The starting design is a 63-residue helical minibinder set against an XRE-family transcriptional regulator from Dyadobacter.

Starting binder: PSYEFVMENPRYKAKLLLYIYQYTKDFGLSLRTAFRMALLMVGVKPDEEEFERDYQEYLRRYQ

Target: MDTLRYKVIRNFEQYNNYCNELIQMLESENPDQYEEEIDLLTVLIEHYDAENTIFKGEFDPVELLKSLMKDHQMKAKDIAELLNVSKGYVSEILNYKKGMSKDVIRKLATRFAMRQEAFNKPYRLEGERMMVEEENAVAQQTVLS

Computed backbone of the complex, before any changes:
Amino acid sequence: MDTLRYKVIRNFEQYNNYCNELIQMLESENPDQYEEEIDLLTVLIEHYDAENTIFKGEFDPVELLKSLMKDHQMKAKDIAELLNVSKGYVSEILNYKKGMSKDVIRKLATRFAMRQEAFNKPYRLEGERMMVEEENAVAQQTVLS
Amino acid sequence: PSYEFVMENPRYKAKLLLYIYQYTKDFGLSLRTAFRMALLMVGVKPDEEEFERDYQEYLRRYQ
């Protein structure tokens, strides 16, 4: 008598079955036909995973930039030339000492032929990360980025 | 975990494939960059030789 296609995940067996269903949809010839199902399964699986935090969640723009540099065999010097800035400025971005300006985001997205949204995500800078770590240590919680 | 472990474990495999799908669809990442980011997000940390091997295996399986 269950009329719901998908339910809140209550045990590992149900979780594993939903993961396998998601895999089947993602392996299909056209996953977009399952967009609504993929979205719902994602929410349910992530809710269960929140109690078993082994995945990082979303990437931040610095991680993306570092990955692009690896894939294109680019060093900080090459990024500095692209952005028309100093190598030291790029180093500060890569070490979370400075954020990315709108101009930096636009240039990176254009150069690598991707959406600006990939770089336009919030992330914490060095001082903010240290402050969060101190607060978490006092509260005995796990919050890092 | 290794790429092989990820592909044999439904929990990890679902996440890897989901991230690749989302990164290409929502952000326009190239397949190579999406694969690299997805590996990082599920905890695989290959050196460059291992990355290339894993990426070529992914391509053989899905492309």

The binder's second helix runs past target C19, I23 and L26 and reaches F59, while its third lies along target L64, S67 and D71. All structures and binding effects here are computed, not measured. Each mutant of the binder is compared with the baseline, the best design so far.

Binder M37 rests against target F59, E63, L64 and S67. What's the verdict on M37H?

Prediction: Favourable, with much better binding. Histidine keeps these neighbours and hydrogen-bonds to S67, so a polar ring probably suits this partly polar site. The mutant becomes the baseline.

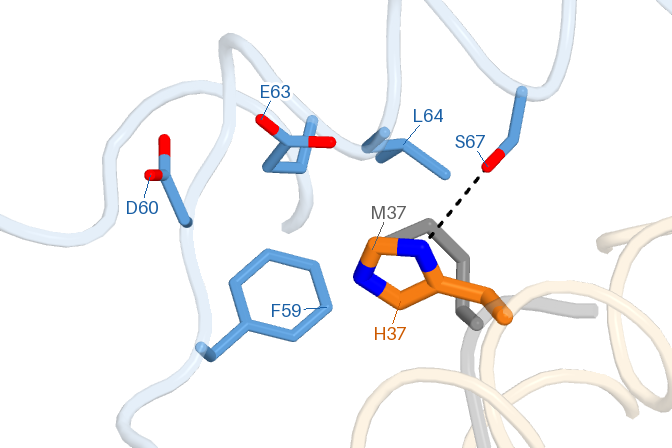
M37H near target F59, E63, L64 and S67, with the old side chain gray, the new one orange and target residues blue. In every panel, a dashed line is a polar contact in that particular model; some don't hold up in repeat predictions, and the text doesn't count them.

Binder A14 sits against target C19 and I23. Is A14F a downgrade?

Prediction: Yes, a large one. The ring also reaches target L22 and I45, but binder L18 and M41 lose contacts. It may be too bulky for this spot.

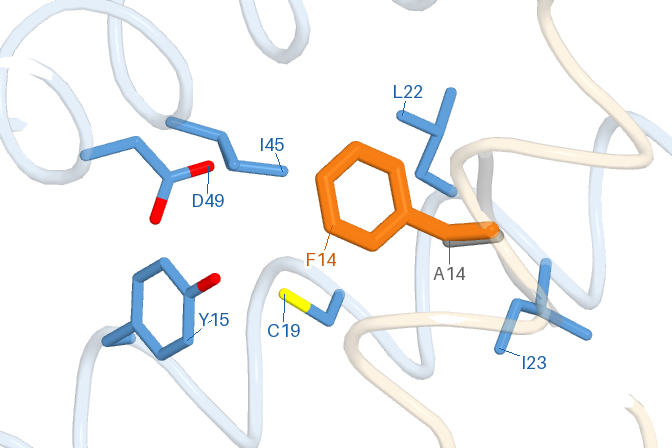
A14F near target C19, L22, I23 and I45.

Binder K15 forms salt bridges with target E46 and D49 and touches F55. Does K15R bind tighter, looser or the same?

Prediction: Looser. Arginine keeps D49 and F55 but loses E46, and binder L18 leaves target L22. The charge is unchanged, so the larger head may fit poorly.

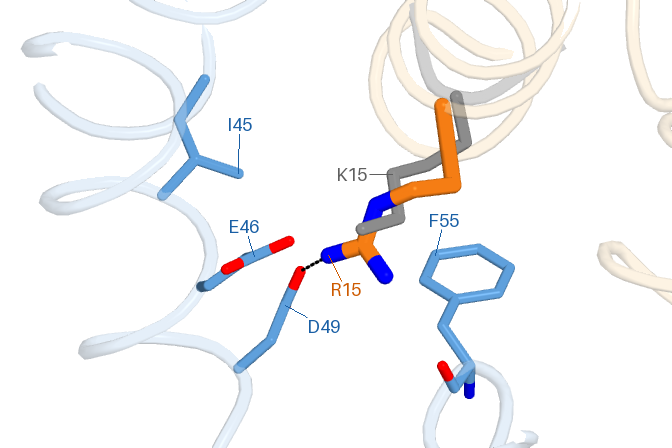
K15R near target E46, D49 and F55.

Binder Y21 covers target L26, P31 and I38 and hydrogen-bonds to D32. Does Y21E help or harm binding?

Prediction: It harms it badly. Glutamate holds only L26 and brings negative charge close to D32. Lost hydrophobic cover and repulsion probably both contribute.

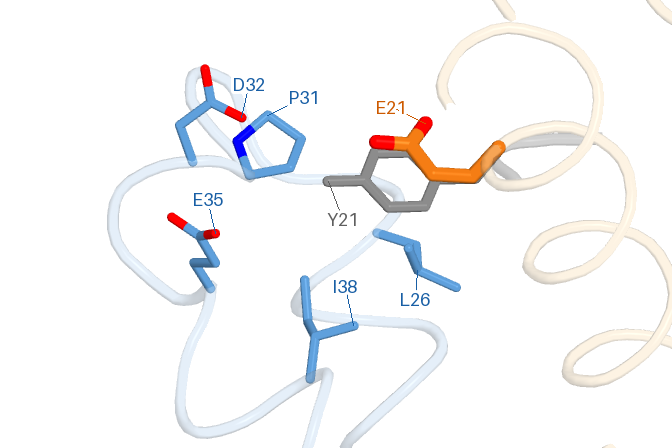
Y21E near target L26, P31, D32 and I38.

Binder R11 touches target Y15 and F55, A14 touches target C19 and I23, and Y58 has no lasting partner. What's the likely effect of R11Q/A14S/Y58F?

Prediction: A gain in binding. Q11 keeps both contacts, S14 adds target L22, and F58 stays off the interface. Serine may fill the site without crowding it, but no mutation can be credited alone. All three join the baseline.

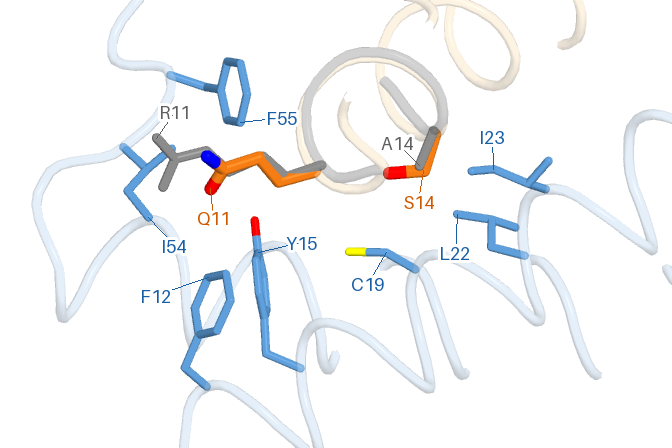
R11Q/A14S near target Y15, C19, L22, I23 and F55.

Binder P10 lies against target N16 and N20. What's the verdict on P10H?

Prediction: Neutral. Histidine hydrogen-bonds to both asparagines and reaches target I23, yet the baseline stands. The new bonds may merely replace bonds to water.

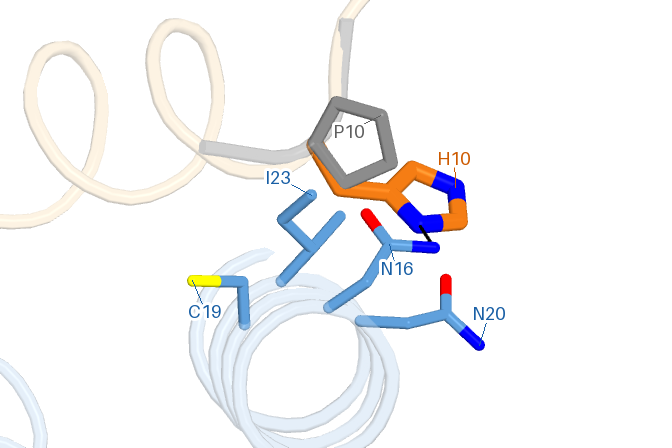
P10H near target N16, N20 and I23.

Binder F27 nestles among target F59, E117, A118 and K121, with a backbone hydrogen bond to R115. Is F27Y a downgrade?

Prediction: No, essentially a lateral move. Tyrosine keeps everything and adds a hydrogen bond to K121, which suggests that the shared ring does the work. F27 stays.

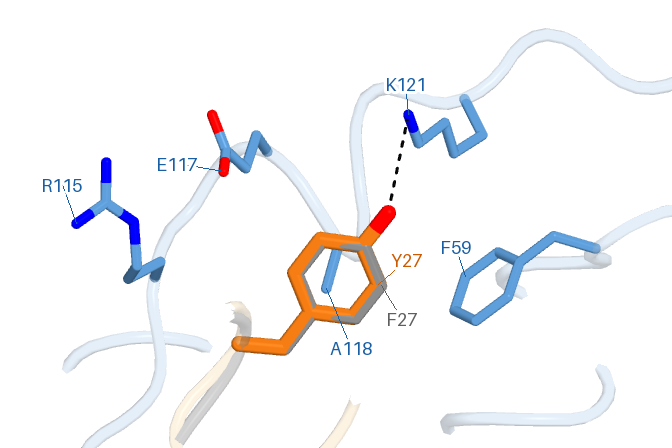
F27Y near target F59, R115, E117, A118 and K121.

Binder L17 touches target L26 and E27. Is binding with L17M tighter, looser or the same?

Prediction: About the same. Methionine keeps only L26, but a similarly sized hydrophobic chain seems to suffice. L17 stays.

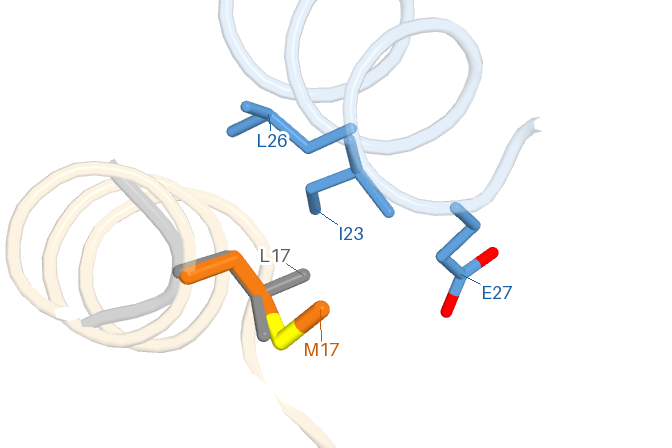
L17M near target I23, L26 and E27.

Binder K15 still pairs with target E46 and D49 and touches F55. Does K15S help or harm binding?

Prediction: It helps. Serine gives up those contacts and hydrogen-bonds to target K56. Binder Q11 and Y12 also engage K56, and M41 forms a backbone hydrogen bond with target G57. A short, neutral side chain may let this target loop settle against the binder. K15S enters the baseline.

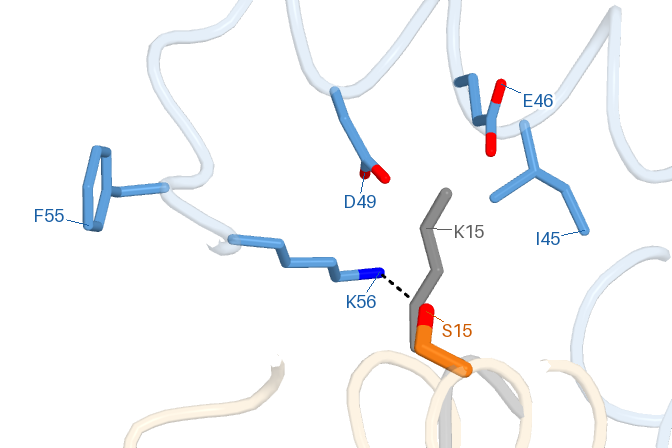
K15S near target E46, D49, F55 and K56.

Binder F27 has its ring among target F59, E117, A118 and K121. What's the likely effect of F27V?

Prediction: A loss in binding. Valine retains only A118, and the backbone bond to target R115 disappears. It is probably too short to span the site.

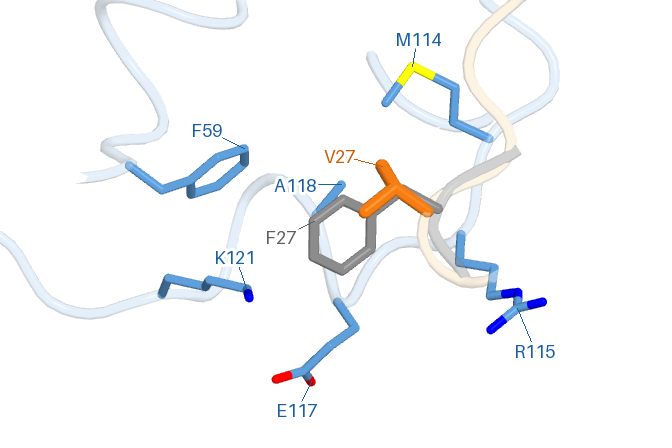
F27V near target F59, R115, A118 and K121.

Binder S15 hydrogen-bonds to target K56 and H37 to target S67, while E49 has no lasting partner. What's the verdict on S15K/H37M/E49D?

Prediction: Unfavourable, with much weaker binding. Both hydrogen bonds go, K15 returns to target D49 and F55, and binder D49 stays clear of the target. Undoing two earlier gains probably explains the loss, though the mutations' shares are unknown.

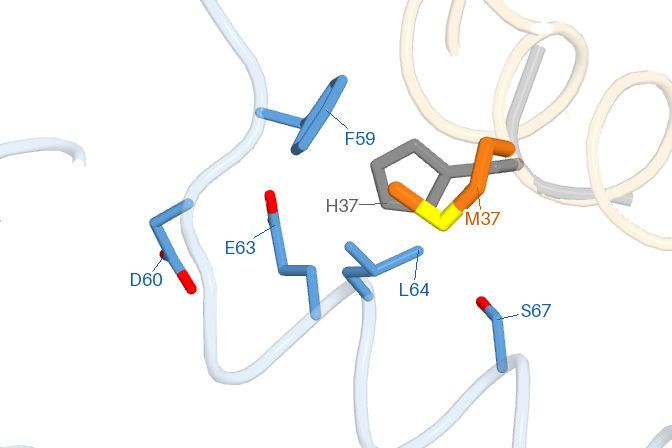
H37M near target F59, E63, L64 and S67.

Binder K25 forms salt bridges with target D32 and E35, T33 meets target L68 and D71, and M41 lies along target G57 to F59. Is K25W/T33S/M41S a downgrade?

Prediction: Yes, a large one. W25 only grazes D32, S33 loses its partners, S41 keeps just F59, and the binder shifts position. With charge pairing, hydrogen bonds and packing lost together, no single cause stands out.

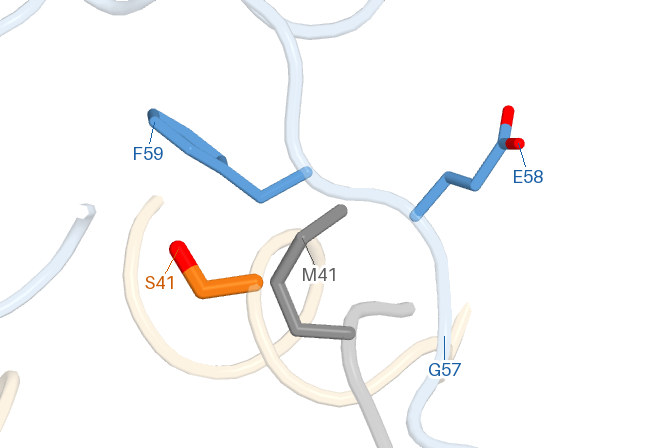
M41S near target G57, E58 and F59.

Binder Y21 covers target L26, P31 and I38, G28 brushes target A113 and M114, and L29 rests on target L64 and M114. Does Y21W/G28D/L29Q bind tighter, looser or the same?

Prediction: Looser. W21 keeps tyrosine's contacts and adds target E35, but D28 has no lasting partner and Q29 only skims target F112. The lost leucine packing is a plausible cause, though it is not isolated here.

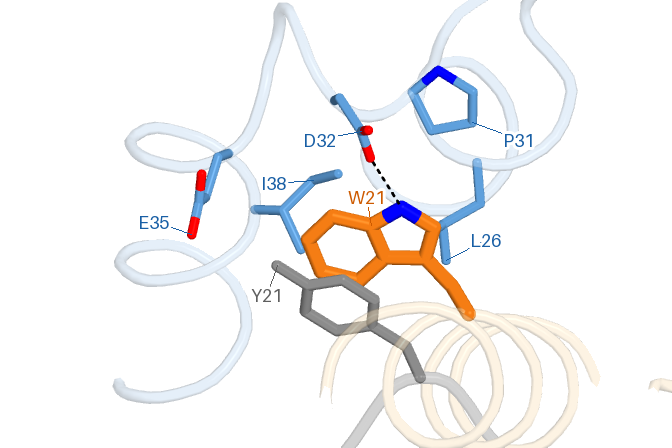
Y21W near target L26, P31, E35 and I38.

Binder L29 reaches from a loop to target L64 and M114. Does L29G help or harm binding?

Prediction: It harms it severely. Glycine makes only glancing contact with target F112 to M114, and binder H37 loses its bond to target S67. Leucine probably anchors the loop on this hydrophobic patch.

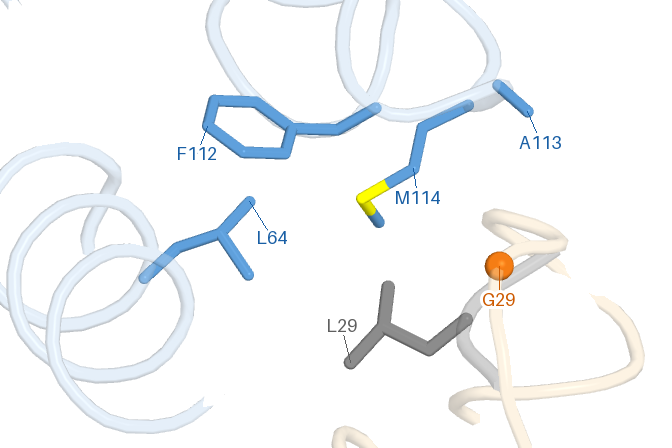
L29G near target L64, F112, A113 and M114.

Binder F27 spans target F59, E117, A118 and K121. What's the likely effect of F27Q?

Prediction: A loss in binding. Glutamine merely brushes target M114, the binder moves, and its L29 leaves target L64. A flexible polar chain seems a poor substitute for the ring.

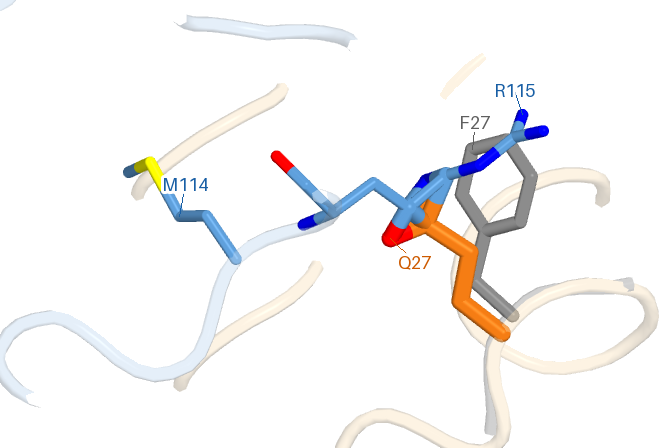
F27Q near target M114 and R115, with the old binder laid onto the new pose.

Binder P10 touches target N20, S15 bonds to target K56, and F27 fills the site beside target F59. What's the verdict on P10V/S15D/F27M?

Prediction: Strongly unfavourable. V10 adds target C19, but D15 loses K56 and sits near the like-charged target D49, while M27 only grazes target A113 and R115. Repulsion and the missing ring are both plausible causes.

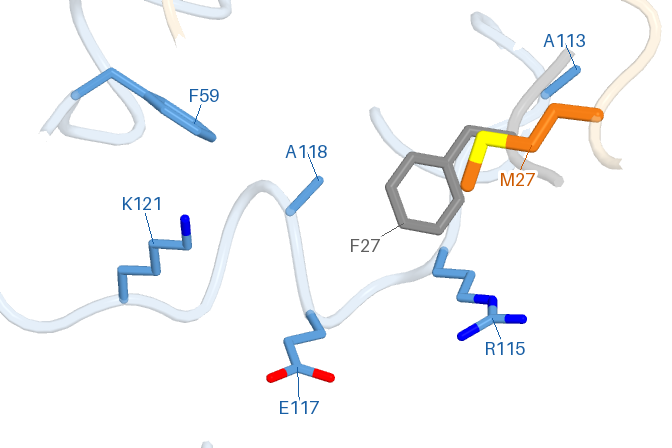
F27M near target F59, A113, R115 and A118.

Binder Y19 makes only light contact with target K56. Is Y19E a downgrade?

Prediction: Yes. Glutamate finds no lasting partner, and binder H37 loses its bond to target S67. The local contacts do not explain this result.

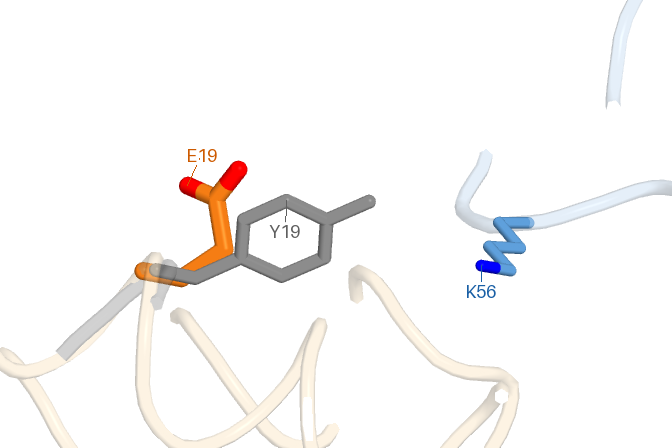
Y19E near target K56.

The best design overall is R11Q/A14S/K15S/M37H/Y58F, predicted to bind far better than the start, with a confidently modelled interface.

Final binder: PSYEFVMENPQYKSSLLLYIYQYTKDFGLSLRTAFRHALLMVGVKPDEEEFERDYQEFLRRYQ

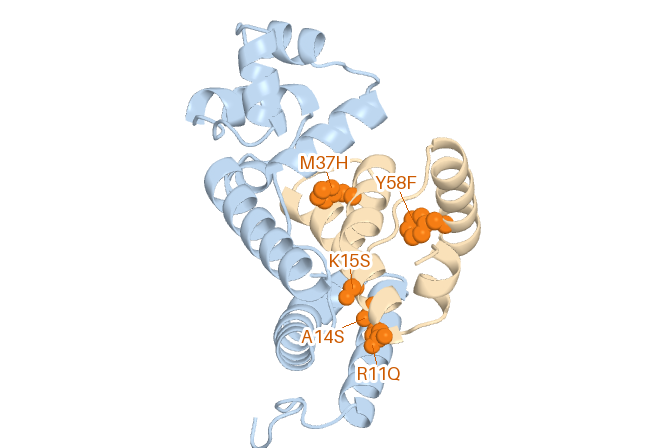
The final complex, with the target pale blue, the binder pale orange and side chains that differ from the start as orange spheres.

The predictions favor three hydrophobic anchors on the binder: Y21 over target L26, P31 and I38, phenylalanine or tyrosine at 27 beside target F59 and A118, and L29 against target L64 and M114. They also favor histidine at 37, bonding to target S67, a small residue at 14, and serine at 15 beside the target's K56 loop. Binder Y19 is worth keeping, as are K25, T33 and M41, although those three are tested only together. Positions 10 and 17 tolerate the single changes tried.

The predictions argue against bulk at 14, long basic chains at 15, removing the ring at 27 or the side chain at 29, and acidic residues facing target D32 or, less certainly, D49. Extra contacts alone do not ensure better predicted binding to this target.